Tuning a nanobody against a minor capsid protein

The target is the minor capsid protein of Cohnella nanjingensis, possibly a single domain of it: MRERHVRWNIAQNPVEILLERTSKVRAGGGYRDEKSSHGPFTVRIYMASSAGANEKSSTVGTKNVSATFSLLADASADIRAGTDVTDRFEAAGVGSFEVSDVVPIMLQGEICGYQVKLEKVT

The starting nanobody, numbered sequentially along its chain, is: DVQLQESGGGLVQAGGSLRLSCAASGSISSFFRVGWWRQAPGKEREFVARISNSGDILLADSVKGRFTISIDSAENTLALQMNRLKPEDTAVYYCFAHDRRVYWGQGTQVTVSS

The two are predicted to dock like this:
Amino acid sequence: MRERHVRWNIAQNPVEILLERTSKVRAGGGYRDEKSSHGPFTVRIYMASSAGANEKSSTVGTKNVSATFSLLADASADIRAGTDVTDRFEAAGVGSFEVSDVVPIMLQGEICGYQVKLEKVT
Amino acid sequence: DVQLQESGGGLVQAGGSLRLSCAASGSISSFFRVGWWRQAPGKEREFVARISNSGDILLADSVKGRFTISIDSAENTLALQMNRLKPEDTAVYYCFAHDRRVYWGQGTQVTVSS
């Protein structure tokens, strides 16, 4: 998917997000959290079904129906995941999210955008 | 379209106070959250404070205890009270309103001299 196709896809249902980033930095003999803000980024948020999951009734907790949230971003978005950095954002009417993974969309060795995996916090 | 207009910026001595205001063309209470970012020369824009439509307040660590954010619903204005100002607070201060989009004001200059 080329970069212009990524941007076109986002434009079909765009949301602007502001990231709150917590970074672990060395402080004496341990670590402390530093907070920073990033954005806005224009993105598309969507829900994806788990691959291979059986759809089950959610009435009484015999099975989990797993639904994951994902985010599509263009190549300019500085969205991070890792052990030393946590990105979070709030999306009106959808919820609060933590970024769990950032997977580049590659075409011919070029980054055209990012597929971002989200965990809903609330 | 939402229009945001900041006021109250200016030049102040270190240790002094300023009160910024932001007037909105639409109802401030209709937004998911409203607040302030700032941008110092040669730096990226950084978060200062926001208040959500549920009343939750978040302040950047660098301004905690010195800045206060509030909404005057009757006047439909957002305010930032800035006390014990430091030279590091020198920046253009931008009001923002956030729903599905982020709307910005044009900014107001705050300069803190030592």

All structures and binding effects here are predictions from computer-built interfaces, not measurements.

The first design puts methionine in place of the nanobody's Phe32 and Arg33, tryptophan in place of Phe96, and tyrosine in place of Arg100. Phe32 lies against target Glu90 and Ala92, Arg33 forms a salt bridge with Glu90, Phe96 rests on target Leu18, and Arg100 hydrogen-bonds to target Asn13, Pro14 and Glu16. If these swaps were made, binding would probably be severely compromised. No reliable pose emerges, and no single swap can be blamed. The starting sequence remains the parent, the best design so far.

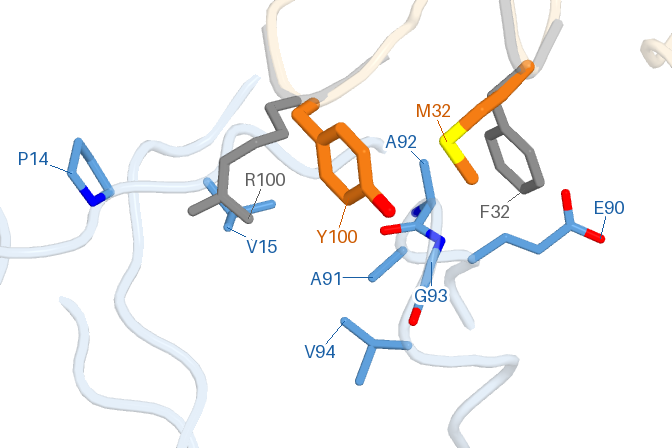
Tyrosine in place of Arg100 and methionine in place of Phe32, overlaid on the parent's pose near target Pro14, Val15, Glu90 and Ala92, with old side chains gray, new ones orange and target residues blue. Dashes in these pictures mark polar contacts in a single prediction; a bond that most other predictions lack is treated as absent in the text.

Next comes tyrosine in place of Arg50, a CDR2 residue that also forms a salt bridge with target Glu90. For this variant, binding probably deteriorates. Its placement on the target is uncertain, perhaps because neutral tyrosine cannot supply the charge that suits an acidic patch. The parent stays.

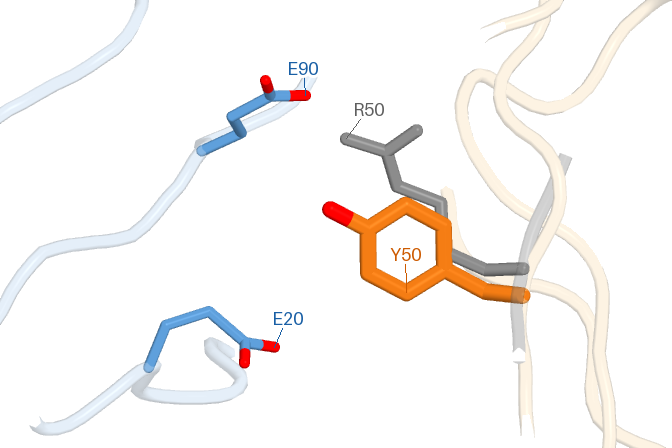
Tyrosine in place of Arg50, with target Glu20 and Glu90.

Another design has arginine in place of Phe32, the CDR1 ring lying against target Glu90 and Ala92. The predicted change in binding is a large decrease, so Phe32 stays. The model finds no dependable pose. Despite the nearby glutamate, this spot may need nonpolar packing more than a positive charge.

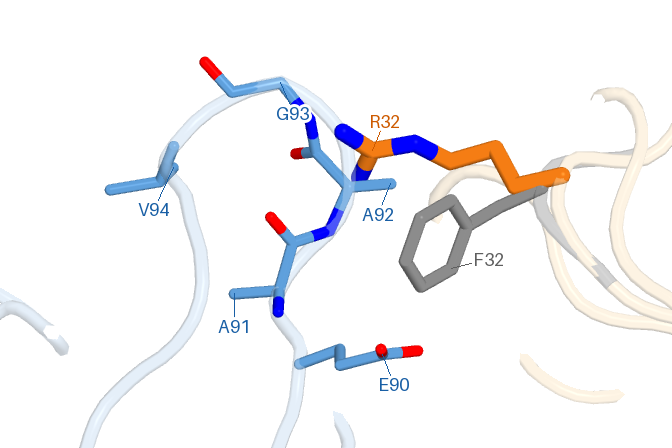
Arginine in place of Phe32, overlaid on the parent's pose near target Glu90, Ala91 and Ala92.

In CDR3, asparagine goes in place of Val102, which sits against target Leu18 and Pro40 and hydrogen-bonds through its backbone to target Glu16. With this swap, binding would probably be greatly weakened. The complex cannot be modelled with confidence. A polar amide likely fits poorly where a small hydrophobic side chain nestles, and the parent keeps valine.

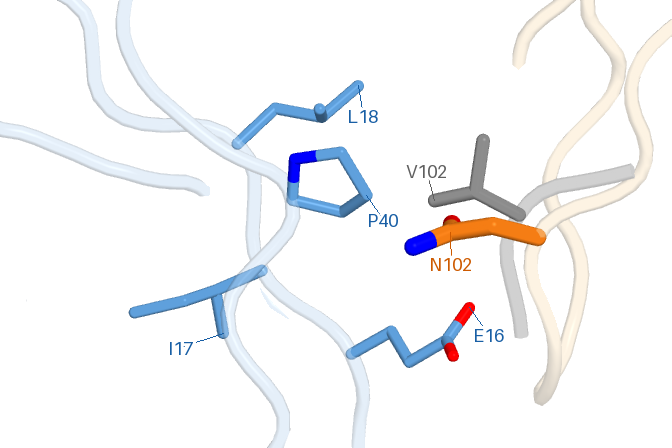
Asparagine in place of Val102, overlaid on the parent's pose near target Glu16, Leu18 and Pro40.

The next design puts tryptophan in place of Phe32, beside target Glu90 and Ala92. For this variant, binding probably declines, and the swap is dropped. The pose is again unsettled. Tryptophan preserves aromatic character, so its extra bulk may be the problem.

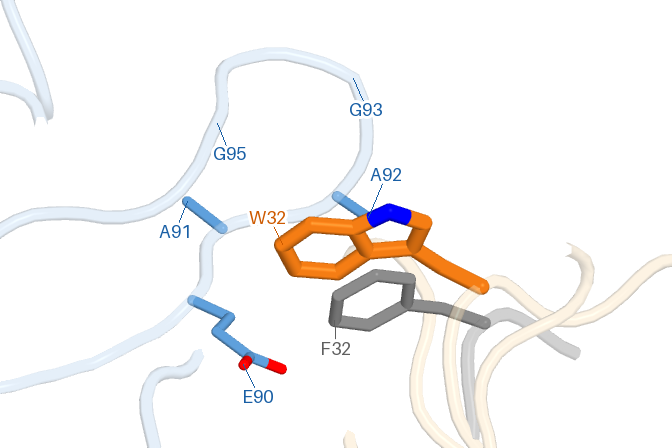
Tryptophan in place of Phe32, with target Glu90, Ala91 and Ala92.

Now histidine goes in place of Arg100, the CDR3 residue that hydrogen-bonds to target Asn13 and the backbones of Pro14 and Glu16. The expected change in binding is a decrease. No trustworthy pose results, but the shorter histidine plausibly lacks arginine's reach and its several hydrogen-bond donors. Arg100 stays.

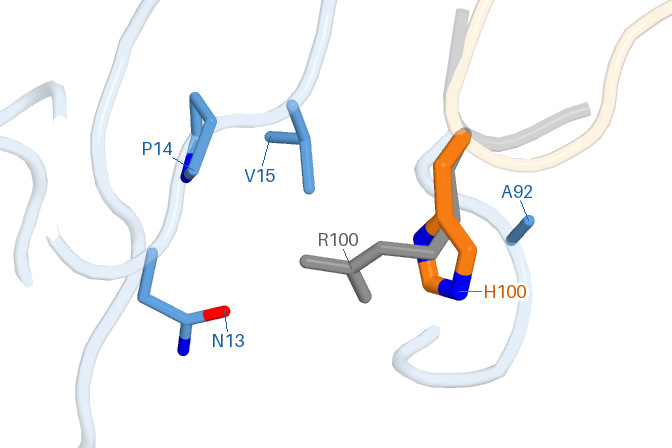
Histidine in place of Arg100, with target Asn13, Pro14 and Val15.

The following design has glutamate in place of Arg50, the partner of target Glu90. If this swap were made, binding would probably suffer, so the parent is unchanged. The docking is uncertain. Charge repulsion may contribute, but since tyrosine also fares worse, losing the positive charge is the simpler explanation.

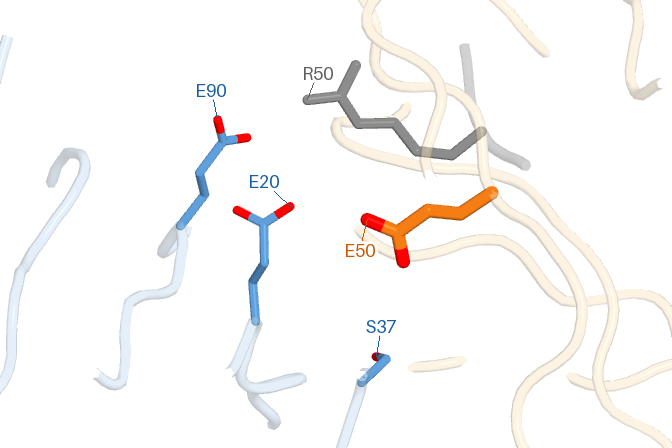
Glutamate in place of Arg50, with target Glu20, Ser37 and Glu90.

Back in CDR1, glutamine goes in place of Arg33, which has its own salt bridge to target Glu90. For this variant, binding probably improves, and it becomes the parent. Gln33 only grazes target Leu18, but other contacts shift: Arg50 leaves Glu90 to pair with target Glu20, and the nanobody's Leu58 meets target Glu20 and Lys35. The gain may come from this rearrangement, which shows that a salt bridge is not always worth keeping.

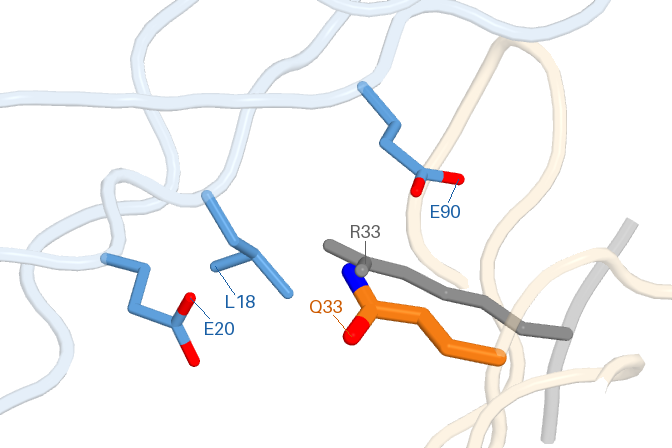
Glutamine in place of Arg33, with target Leu18, Glu20 and Glu90.

On this parent, leucine goes in place of Val102, still seated against target Leu18 and Pro40. The predicted effect on binding is a steep decrease, and valine stays. No convincing pose is found. With both asparagine and leucine faring badly, the site seems to want valine's compact, beta-branched shape as well as its hydrophobicity.

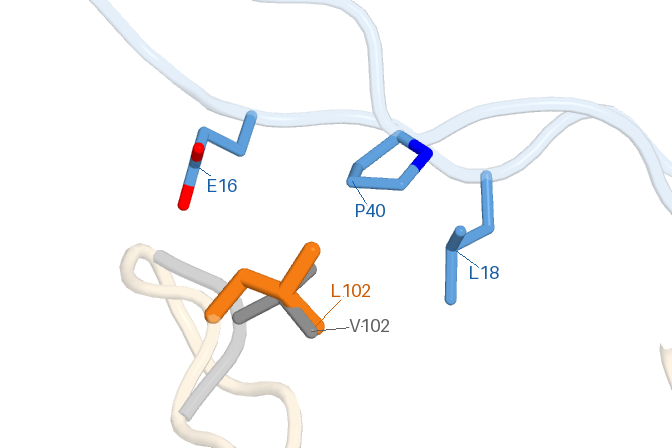
Leucine in place of Val102, overlaid on the parent's pose near target Glu16, Leu18 and Pro40.

A combined design has alanine in place of Gln33, glutamine in place of His98, glycine in place of Arg100, and isoleucine in place of Val102. Gln33 brushes target Leu18, while His98 hydrogen-bonds to the target's Glu16 backbone and lies against Ile17 and Leu18. Arg100 and Val102 hold the target from Asn13 to Leu18. With these swaps, binding would probably be badly compromised, and none is carried forward. The pose is unreliable. Positions 100 and 102 already look sensitive, but the effects cannot be separated.

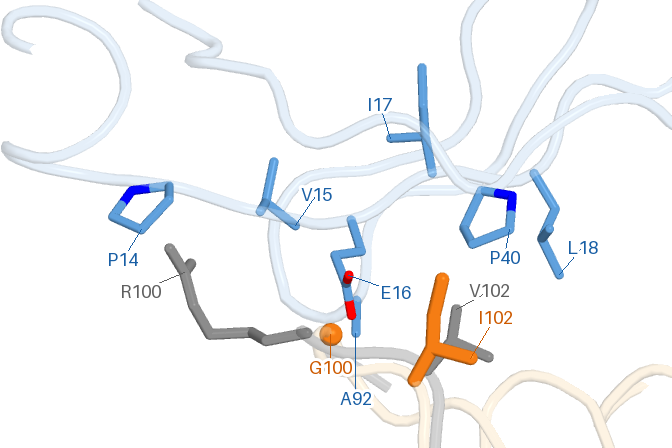
Glycine in place of Arg100 and isoleucine in place of Val102, overlaid on the parent's pose near target Pro14, Glu16, Leu18 and Pro40.

Next is phenylalanine in place of Arg101, a CDR3 residue in only glancing contact with target Glu16. For this variant, binding probably improves greatly, making it the new parent. The ring settles against target Pro14 and Glu16. Aromatic rings stack well on proline, which likely turns an underused position into a productive one.

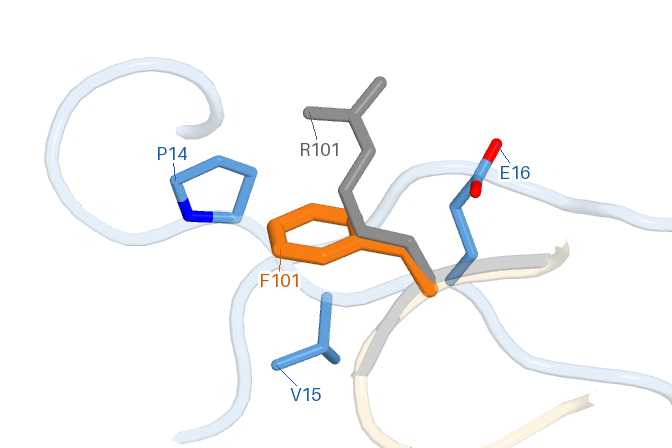
Phenylalanine in place of Arg101, with target Pro14, Val15 and Glu16.

Glutamine now goes in place of His98 on its own. The histidine bonds to the target's Glu16 backbone and rests on Ile17 and Leu18. The computed change in binding is a large decrease, so the parent stands. Gln98 keeps the hydrogen bond but loses both packing contacts, suggesting that the ring matters in these surroundings.

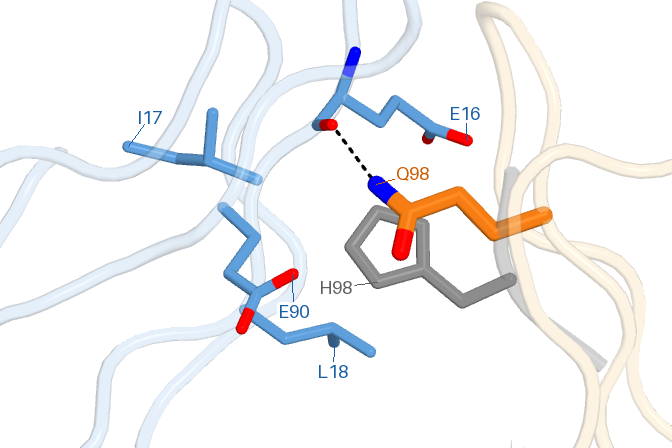
Glutamine in place of His98, with target Glu16, Ile17, Leu18 and Glu90.

One position along, glycine goes in place of Asp99, which scarcely reaches target Ala92. If this swap were made, binding would probably be improved, and the design becomes the parent. Gly99 only skims target Glu16 and Ala92, but the nanobody's Arg100 now leans on Ala92. Glycine may let the loop settle closer, and it removes a negative charge facing an acidic surface.

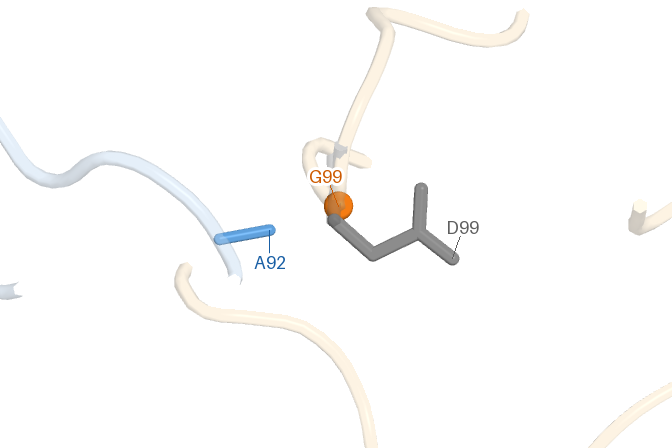
Glycine in place of Asp99, with target Ala92.

Then comes leucine in place of Phe101, the ring resting on target Pro14 and Glu16. For this variant, binding probably deteriorates sharply, so phenylalanine stays. Leu101 still meets Glu16 but loses Pro14, and Arg100 parts from target Ala92. Neither leucine nor arginine covers the proline, which suggests that a broad, flat ring is what counts.

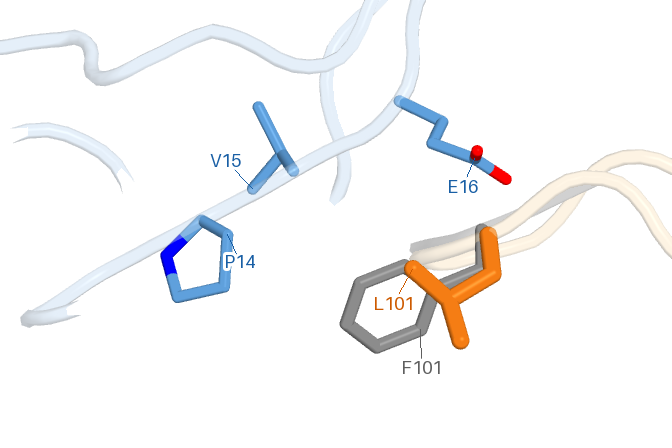
Leucine in place of Phe101, with target Pro14, Val15 and Glu16.

In CDR2, aspartate goes in place of Ser52, which has no lasting contact with the target. The predicted change in binding is essentially none. Asp52 also stays clear of the target, probably too distant for its charge to matter. The parent keeps serine.

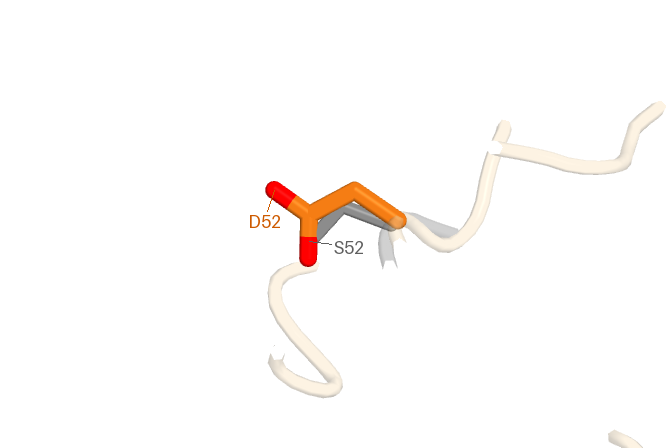
Aspartate in place of Ser52, with no target residue near enough to draw.

Another design puts leucine in place of both Ser29 and Phe32, threonine in place of Phe96, and glutamine in place of His98. Ser29 has no steady contact, Phe32 covers target Glu90, Ala91 and Ala92, Phe96 touches target Leu18, and His98 engages target Glu16, Ile17 and Leu18. With these swaps, binding would probably be improved, and all are kept. Leu32 retains the ring's contacts, while Leu29 and Thr96 make no persistent ones. Gln98 hydrogen-bonds to the backbones of both Glu16 and Glu90, Gln33 rests more fully on Leu18, and Arg100 leaves Ala92. Since Gln98 alone fares badly, the other changes may give it room to reach Glu90, though no single swap can take the credit.

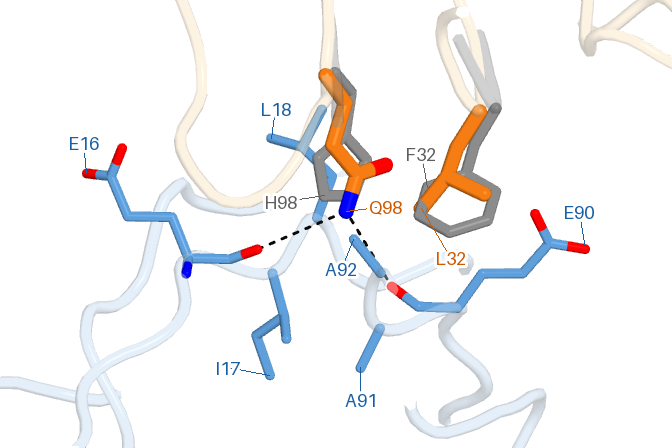
Glutamine in place of His98 and leucine in place of Phe32, with target Glu16, Ile17, Leu18, Glu90 and Ala92.

This design is the best overall, with a confidently modelled interface and far better predicted binding than the start. It carries Leu29, Leu32, Gln33, Thr96, Gln98, Gly99 and Phe101.

Its sequence is: DVQLQESGGGLVQAGGSLRLSCAASGSILSFLQVGWWRQAPGKEREFVARISNSGDILLADSVKGRFTISIDSAENTLALQMNRLKPEDTAVYYCTAQGRFVYWGQGTQVTVSS

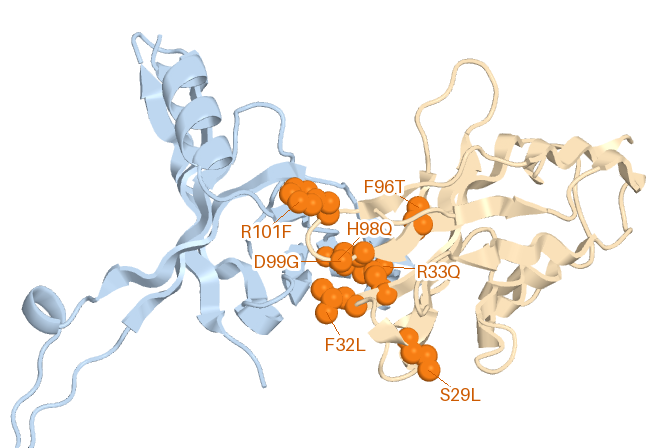
The whole final complex, with the target pale blue, the nanobody pale orange and the side chains that differ from the start as orange spheres.

The predictions favor a binder whose CDR3 follows the target from Asn13 to Leu18, with hydrogen-bonding arginine at 100, an aromatic ring at 101 against target Pro14, and compact valine at 102 against target Leu18 and Pro40. Glycine is preferred to aspartate at 99. Position 98 should bond to the target's backbone, with glutamine favored only alongside the accompanying swaps. Elsewhere, they favor a moderately sized nonpolar residue at 32, glutamine over arginine at 33, and arginine at 50 facing target Glu20. The nanobody's Trp37, Phe47, Leu58 and Trp104 add packing, and its Asp61 sits near the like-charged target Glu34, but none of these is tested.

The predictions argue against arginine or tryptophan at 32, losing the positive charge at 50, histidine at 100, leucine at 101, and a polar or longer side chain at 102.